# Antibody Fv variants against a Nocardia DUF3558 domain-containing protein

Target, a DUF3558 domain-containing protein from Nocardia (possibly one domain of it): MRTDVLRATMAAAAVALLAAGCGSTTEGEPTAAGSNTASTTRNLDEIEIFNPCSELSDEALESAGLDPSSKGVITDPPSGPSTWRVCNWTPSDKQFAIGVFSTSHTLEESRKNDDLTDFKDVTVGSREGLSFRDKSTPAGDGCYVAFAAEQGMFEISADWLRRGKRDVDICSIALDHAIELEPHLPK

Starting Fv, numbered sequentially along its heavy (H:) and light (L:) chains, with target residues left unprefixed below: VH: EVQLVESGPALVKPTQTLTLTCSFSGFSSKHDVRAVSWIRQPPGKALEWLALIIDRHYMLYITYSSSLKTRLTISKDTSKSQVVLTMTNMDPVDTATYYCARDKLTVAFVNAYPDLWGRGTLVTVSS VL: QPVLTQPPSASGTPGQRVTISCSGSSSIMGRNEISWYQQVPGTAPKLLIYGDDERSSGVPDRFSGSKSATSASLAISGLQSEDEADYYCAALVTDPKPRIVFGGGTKLTVL

Modelled complex:
């Protein structure tokens, strides 16, 4: 009479550290939202936002002086929620690039974003707007003009390209294109 | 004065997960590093871009090499001035020097290019 | 098919001018800007040229970049022995998704 106790081998449960966060989806990877997501009162992923990459007509782009064939898709996930949809275009002489940023984020969030600087109140058509630049961009190289929409806001960016003469204020270029594109963007 | 430094294990066994950290310092603002790429170089071979993370406008933009996307995860910890790359199921062919680099971006994302590189860290995957 | 194609090697003697090519599709060369990197063996790459033809800070003016419809070139005039290195071109490509692509590299030998 001797009973050896069979020790049940406990399978060690693998502790998977999950990177938490899902704020928005970028094309081609599982989504991981960073700690710097600003909005807490709205579910931004559930807000349907305008897609400038497919919903701006060639006629709208041409009326703004942009070449529709120059389209560059920055972010336009084919499915799933997104808080940003972004495309850019150039005029045919390729002096500068114009980005159209469609988002569920708001102007008030932009005012509070300490990555941004040189804020100026502007008017885009009948909409309240805001001119600013990113602190990481040298002054004179690029500018944003943003304006309110029911979805959140739109931003129109302008950047000098290598062929650019840099003979005018880039913020004026951003504002001019914002004014020209605004009638083609949702309220 | 401005530095990016890669850290992580020098040796990894096949099938293990590699975790690399890119730490950046010496910038005048934490926001001076808006985009980071990971690039690797097997001994005697060409540079291979792995992943890009862009931190702007309350959103991280993340893109992976299409051939490696199922094995890669990139993330940013803005509170620590760090970017982390994880690569699963390591194999001896993944033996390489791994670099992180700051990418310069235009406002409209028309161009991006690695302008400041870390010194690199050699990762050997041995049987 | 490589997105950016470089010759695997190039050579010259001190004082000569050498060019290194980087070939790509007309859509990439017409849409995207090319950057160039120098890598001395055992060291990290260093940015030489960005925006097709702009020298990075501290890069001597004997390094120059240019681009045509299907090709970009790095030219090194007044070749020096310390120019012996690997040279890479790179571009941001947005089709189908934003990614950085490197050429295969060119080993420059100074004879």
């Amino acid at each position: 009479m001797r009973t050896d106790v069979l020790r049940a081998t406990m399978a060690a449960a693998a502790v998977a550290l999950l990177a938490a966060g899902c704020g928005s989806t970028t094309e081609g990877e599982p989504t991981a939202a960073g700690s710097n997501t600003a909005s807490t009162t709205r579910n931004l992923d559930e807000i349907e936002i305008f897609n400038p990459c497919s919903e701006l007509s060639d006629e709208a782009l041409e009326s703004a002086g942009l070449d529709p064939s120059s389209k560059g898709v920055i972010t336009d996930p084919p499915s799933g929620p997104s808080t940003w949809r972004v495309c850019n275009w150039t005029p045919s002489d390729k002096q500068f690039a114009i980005g159209v940023f469609s988002t569920s984020h708001t102007l008030e969030e932009s005012r509070k974003n300490d990555d941004l600087t040189d804020f100026k109140d502007v008017t885009v058509g009948s909409r309240e707007g805001l001119s600013f630049r990113d602190k990481s961009t040298p002054a004179g190289d690029g500018c944003y003009v943003a304006f309110a929409a029911e979805q959140g806001m739109f931003e129109i960016s302008a950047d000098w390209l290598r062929r650019g003469k840099r003979d005018v204020d880039i913020c004026s270029i951003a504002l001019d294109h914002a004014i020209e594109l605004e009638p083609h963007l949702p309220k | 004065e401005v530095q990016l430094v890669e850290s992580g294990p020098a040796l990894v066994k096949p099938t293990q997960t590699l975790t690399l950290t890119c730490s950046f310092s010496g910038f005048s603002s934490k926001h001076d590093v808006r985009a980071v790429s990971w690039i690797r170089q097997p001994p005697g071979k060409a540079l291979e871009w792995l992943a890009l993370i862009i931190d702007r406008h309350y959103m991280l933009y993340i893109t992976y090499s299409s051939s490696l996307k199922t094995r890669l995860t990139i993330s940013k910890d803005t509170s620590k001035s760090q970017v982390v790359l994880t690569m699963t199921n390591m194999d001896p062919v993944d033996t390489a020097t791994y670099y992180c680099a700051r990418d310069k971006l235009t406002v409209a994302f028309v161009n991006a290019y690695p302008d400041l590189w870390g010194r690199g860290t050699l990762v050997t995957v041995s049987s | 098919q490589p997105v950016l194609t470089q010759p695997p090697s190039a050579s010259g003697t001190p004082g000569q001018r050498v060019t290194i090519s980087c070939s790509g599709s007309s859509s990439i060369m017409g849409r995207n800007e090319i950057s160039w990197y120098q890598q001395v063996p055992g060291t990290a790459p260093k940015l030489l040229i960005y925006g097709d033809d702009e020298r990075s800070s501290g890069v001597p003016d004997r390094f120059s970049g240019s681009k045509s419809a299907t090709s970009a070139s790095l030219a090194i005039s007044g070749l020096q022995s310390e120019d012996e290195a690997d040279y890479y071109c790179a571009a941001l490509v947005t089709d189908p998704k934003p990614r950085i692509v490197f050429g295969g590299g060119t080993k420059l030998t100074v004879l």

All structures and binding changes here are computed predictions, not laboratory measurements.

## H:R34H

If H:R34H is made, binding is predicted to be comparable to that of the starting design. H:Arg34, in CDR-H1, forms a salt bridge with Asp115 and rests against Ser136, whereas histidine finds no stable partner. The pose shifts, and H:Tyr58 loses its hydrogen bond to the Glu109 backbone. The contacts do not explain why these losses are tolerated. The starting design remains the best so far.

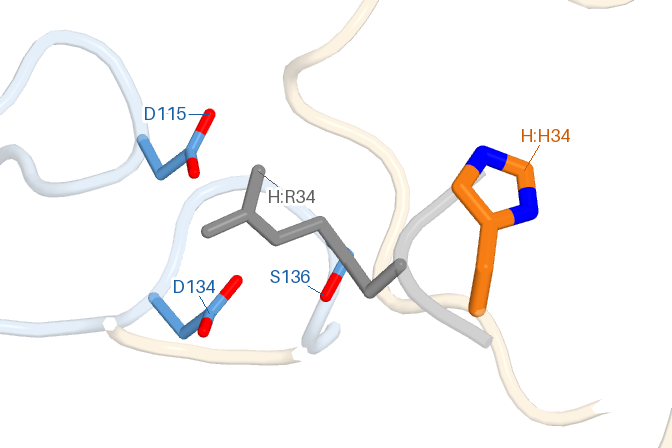
H:R34H near Asp115, Asp134 and Ser136, with the old side chain gray, the new one orange and target residues blue. Only one of the repeated predictions is pictured each time, with dashes for its possible hydrogen bonds; the text follows the consensus of the predictions, so the two can differ.

## H:H57Q

Predicted binding after H:H57Q improves. In CDR-H2, histidine lies against Leu116, Phe132, Tyr144 and Glu155, hydrogen bonding to the last. Glutamine keeps Leu116 and Tyr144, adds Trp84 and moves the hydrogen bond to Tyr144. Elsewhere, H:Arg34 gains a salt bridge with Asp134, H:Val107 reaches Ser157 and H:Ala108 reaches Ala97. The flexible amide may let the neighboring loops settle more closely. This variant becomes the best design so far.

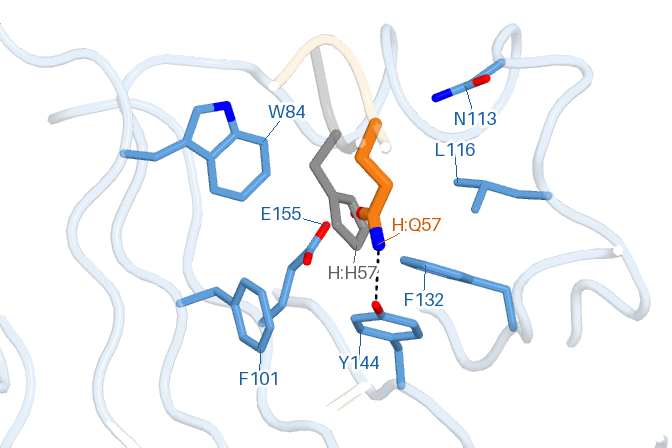
H:H57Q among Trp84, Leu116, Phe132, Tyr144 and Glu155.

## H:L60N and H:A108T

Consider H:L60N with H:A108T, a pair predicted to improve binding. H:Leu60, in CDR-H2, only grazes Pro30, and asparagine makes no lasting contact. In CDR-H3, H:Ala108 touches Ala97 and forms backbone hydrogen bonds to Asn88 and Asp159. Threonine keeps these, adds a hydrogen bond to Asp159 and packs against Ile98, Gly99, Ser157, Ala158 and Asp159.

H:Tyr61 also gains contact with Ile74, and the H:Val107 backbone bonds to Ser157. A small, branched, hydroxyl-bearing side chain plausibly fits these target strands well, but neither mutation is tested alone. Both are carried forward.

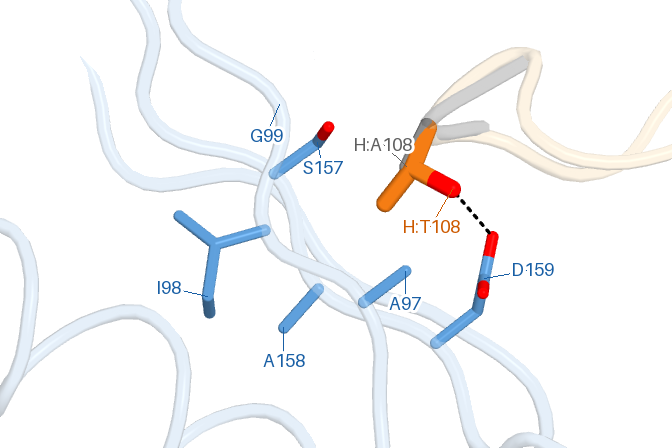
H:A108T beside Ala97, Ile98, Gly99, Ser157, Ala158 and Asp159.

## H:R34F

The H:R34F variant is predicted to be a much weaker binder than the best design so far. Arginine now bridges to both Asp115 and Asp134, while phenylalanine touches only Ser136. H:Arg56 picks up Asp134 but loses Tyr144 packing and its Glu155 salt bridge, and H:Tyr58 stops packing against His105. Since histidine was tolerated earlier, lost charge alone is an incomplete explanation. A nonpolar ring may suit this acidic patch poorly, or the design may now depend more on arginine. H:Arg34 stays.

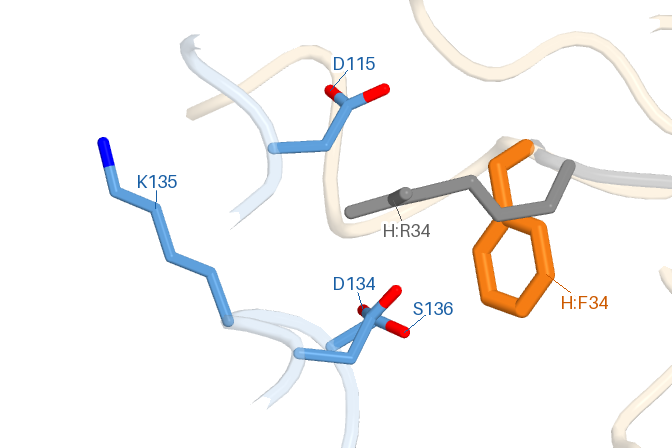
H:R34F near Asp115, Asp134, Lys135 and Ser136.

## H:T108I

Under H:T108I, predicted affinity falls. Threonine's close packing and its hydrogen bonds to Asn88 and Asp159 give way to glancing contacts with Asn88, Asp134 and Tyr144. The pose shifts, and although H:His31 and L:Glu33 gain contacts, H:Arg56 loses Tyr144. Isoleucine is larger and lacks the hydroxyl, so it probably cannot sit where alanine and threonine do. Threonine is retained.

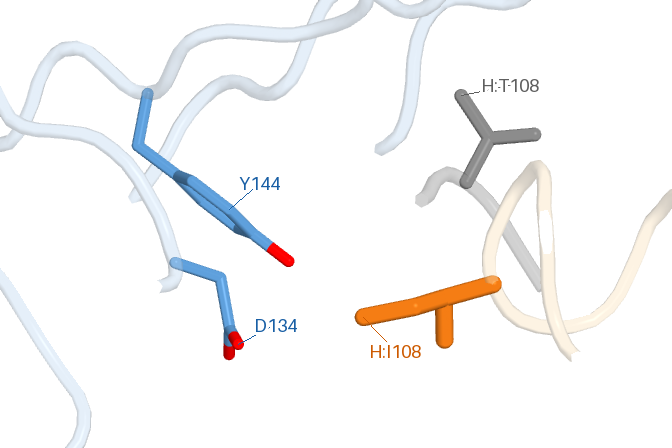
H:T108I near Asp134 and Tyr144, with the old binder laid onto the new pose.

## H:V107L and L:R31H

If H:V107L and L:R31H are made together, binding is expected to be poorer. In CDR-H3, leucine keeps valine's contacts with Gly142 and Tyr144 and adds Cys143. It loses packing against Thr137 and Asp159, along with backbone hydrogen bonds to Tyr144 and Ser157, and the pose shifts. In CDR-L1, histidine preserves arginine's hydrogen bonds to Asn88 and the Ser70 backbone. This points toward the bulkier leucine as the cause, without isolating it. Neither mutation is kept.

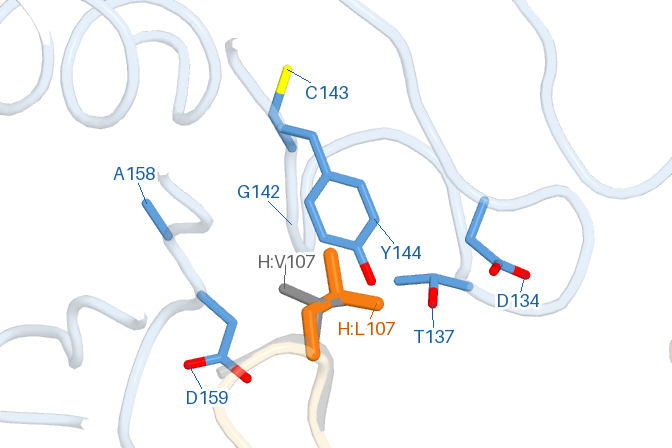
H:V107L among Thr137, Gly142, Cys143, Tyr144 and Asp159.

## H:F109P

Predicted binding after H:F109P deteriorates sharply. H:Phe109, in CDR-H3, sits against the hydrophobic Ile74 and Phe101. With proline, the complex cannot be placed reliably, so its contacts are unknown. Proline removes the aromatic ring and constrains the backbone next to H:Thr108, and either effect could be responsible. Phenylalanine stays.

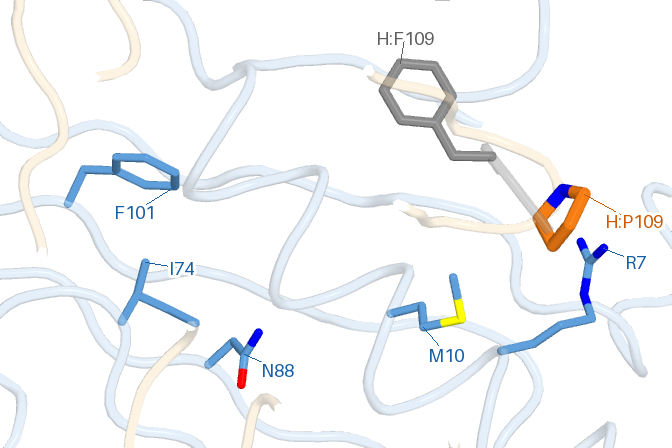
H:F109P with Ile74, Asn88 and Phe101.

## L:P98N

Consider L:P98N, which weakens binding in the prediction. Both proline and asparagine at this CDR-L3 position touch Ile74, and L:Arg31 even gains a hydrogen bond to the Lys71 backbone, so the contacts do not account for the decline. Proline may hold the loop in shape or offer Ile74 a better nonpolar surface. The mutation is dropped.

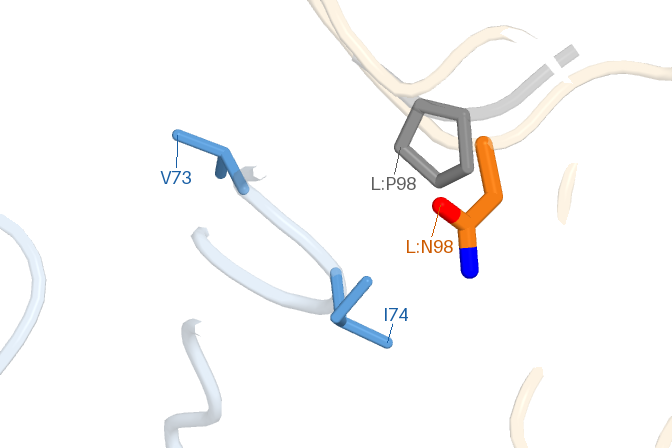
L:P98N next to Val73 and Ile74.

## L:R31K

The L:R31K variant is predicted to be a stronger binder than the best design so far. Lysine keeps the positive charge and makes the same hydrogen bonds as arginine, to Asn88 and the Ser70 backbone. Elsewhere, H:Arg56 loses packing against Tyr144 and H:Thr106 loses a hydrogen bond to Asp159. Nothing in these contacts explains the gain, though the slimmer side chain may fit more easily. The mutation is carried forward.

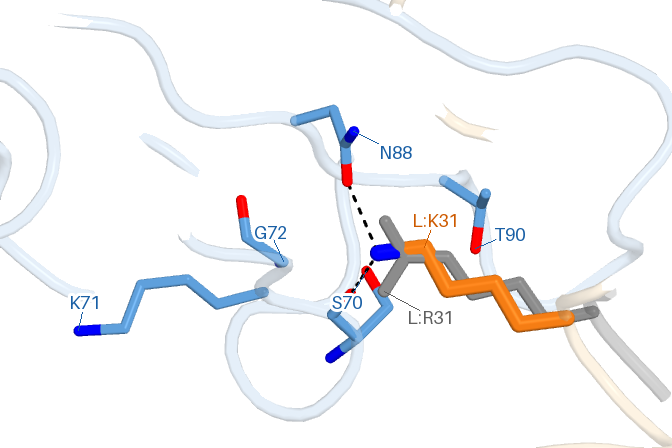
L:R31K near Ser70, Lys71, Gly72, Asn88 and Thr90.

## H:Y58N

Under H:Y58N, predicted affinity stays about level. This CDR-H2 tyrosine lies against His105, Glu109 and Asn113, with backbone hydrogen bonds to Trp84 and His105. Asparagine retains only the His105 packing. H:Gln57 trades its Asn113 and Asp114 contacts for Leu116, and H:Val110 reaches Asn88. The ring appears dispensable, perhaps because the new contacts compensate. With no gain, tyrosine stays.

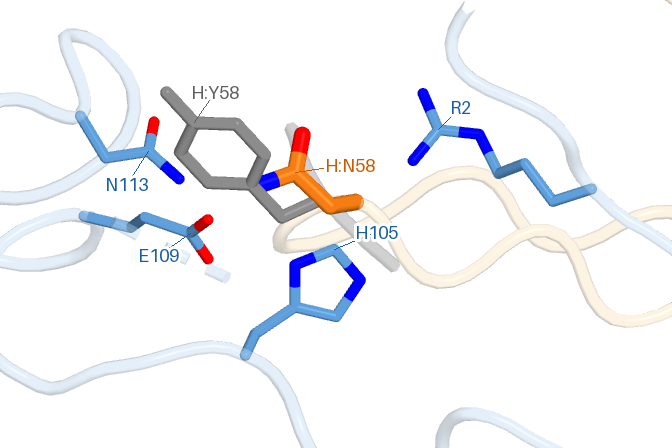
H:Y58N near His105, Glu109 and Asn113.

## H:M59D

If H:M59D is made, binding is predicted to be poorer. H:Met59, in CDR-H2, nestles against Trp84 and Phe101, whereas aspartate hydrogen bonds to Thr83 and His105. The pose shifts, separating H:His31 from Asp114 and H:Arg34 from Ser136, and breaking the bond between H:Arg56 and Tyr144. A short, charged side chain is probably a poor substitute for flexible nonpolar packing against aromatic rings. Methionine is retained.

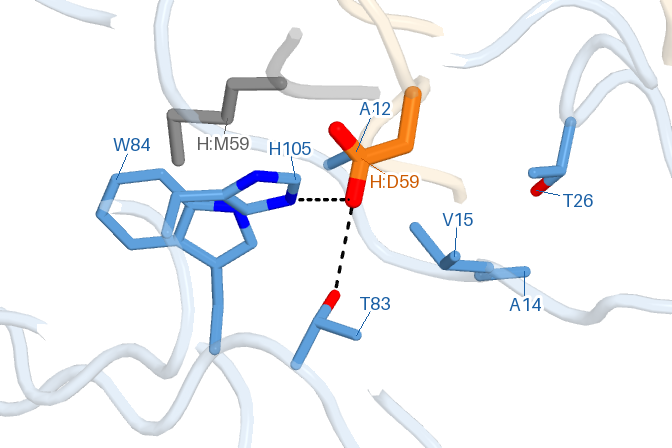
H:M59D near Thr83, Trp84 and His105, with the old binder laid onto the new pose.

## H:V110T

Binding after H:V110T declines in the prediction. This CDR-H3 valine touches Ala97, while threonine touches Asn88 instead, and H:Arg34 loses contact with Ser136. The two side chains are similar in shape, suggesting that a methyl suits the spot beside Ala97 better than a hydroxyl does. Valine stays.

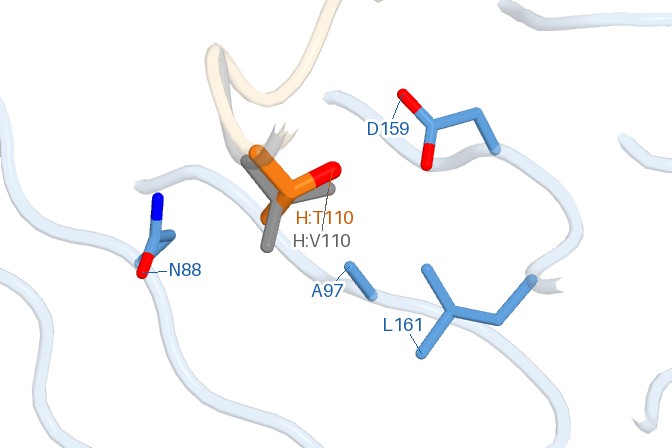
H:V110T among Asn88, Ala97, Asp159 and Leu161.

## H:M59D and H:V107I

Consider H:M59D combined with H:V107I, which is predicted to weaken binding greatly. Aspartate again gives up aromatic packing, here for hydrogen bonds to Thr83, Trp84 and His105. Isoleucine keeps valine's backbone bonds to Ser157 and Asp159 but exchanges Thr137 for Cys143. The pose shifts, and H:Gln57 loses its hydrogen bonds to Asn113, Asp114 and Asp115, despite new contacts from H:Arg56 and the light chain. The drop exceeds that for H:M59D alone, suggesting that isoleucine adds a cost, at least in this combination. Neither is kept.

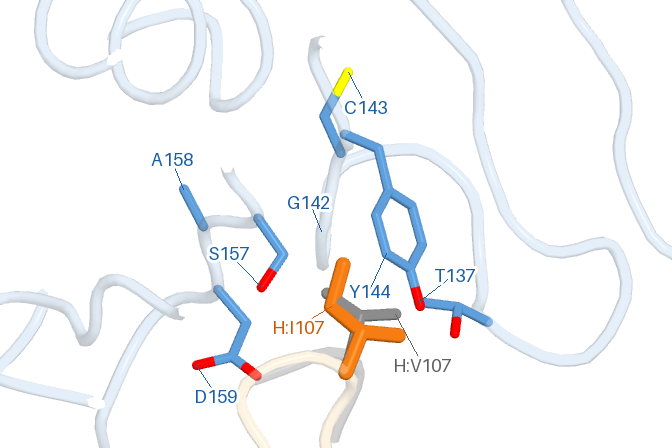
H:V107I among Thr137, Gly142, Cys143, Tyr144, Ser157 and Asp159.

## H:R56L and H:V107I

The variant with H:R56L and H:V107I is predicted to be a far weaker binder than the best design so far. H:Arg56, in CDR-H2, touches Asp115, hydrogen bonds to Tyr144 and forms a salt bridge with Glu155. Leucine contacts only Trp84, and isoleucine again trades Thr137 for Cys143. In the shifted pose, H:Gln57 bonds to Glu155, but H:Arg34 loses Asp115 and H:His31 loses Asp114. Removing a positive charge from this acidic region is a plausible cause, although the two mutations' effects cannot be separated. Both are dropped.

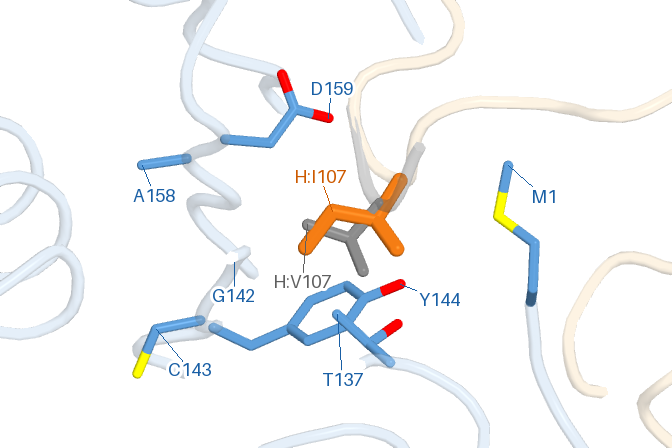
H:V107I beside Thr137, Gly142, Cys143, Tyr144 and Asp159.

## The best design and what the target favors

The best design overall carries H:H57Q, H:L60N, H:A108T and L:R31K. It has a confidently modelled interface and is predicted to bind far better than the starting design.

Final sequence: VH: EVQLVESGPALVKPTQTLTLTCSFSGFSSKHDVRAVSWIRQPPGKALEWLALIIDRQYMNYITYSSSLKTRLTISKDTSKSQVVLTMTNMDPVDTATYYCARDKLTVTFVNAYPDLWGRGTLVTVSS VL: QPVLTQPPSASGTPGQRVTISCSGSSSIMGKNEISWYQQVPGTAPKLLIYGDDERSSGVPDRFSGSKSATSASLAISGLQSEDEADYYCAALVTDPKPRIVFGGGTKLTVL

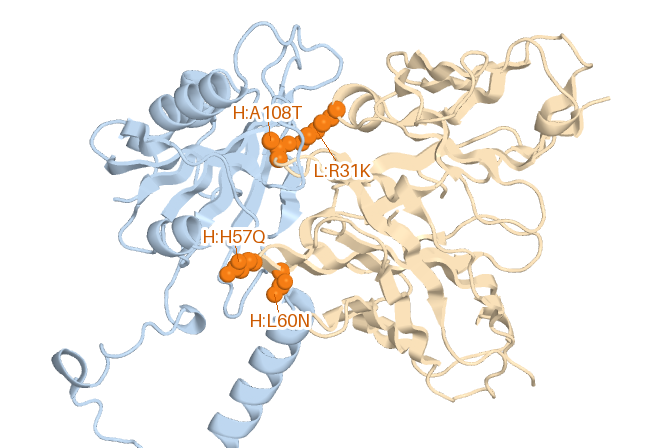
The final complex, with the target pale blue, the binder pale orange and side chains that differ from the start as orange spheres.

The predictions favor a compact CDR-H3 fitted against the target's strands, with backbone hydrogen bonds to Asn88, Ser157 and Asp159. Position H:108 suits a small residue, preferably threonine beside Asp159. Valine is favored at H:107, although its larger replacements appear only alongside other mutations.

Nonpolar surfaces favor nonpolar partners: H:Phe109 against Ile74 and Phe101, H:Met59 against Trp84 and Phe101, H:Val110 against Ala97, and L:Pro98 against Ile74. The acidic region around Asp115, Asp134 and Glu155 is best met by H:Arg34 and H:Arg56, with glutamine at H:57 bonding to the Asn113–Asp115 loop. Lysine is preferred to arginine at L:31, facing Ser70 and Asn88. L:Asp53 and L:Glu54 pair with Arg162 but are untested, while H:58 tolerates losing its ring.

The predictions argue against extra bulk at H:107 or H:108, proline at H:109, hydrophobic replacements for the two arginines, and polar residues at the nonpolar contacts, even when they bring new hydrogen bonds.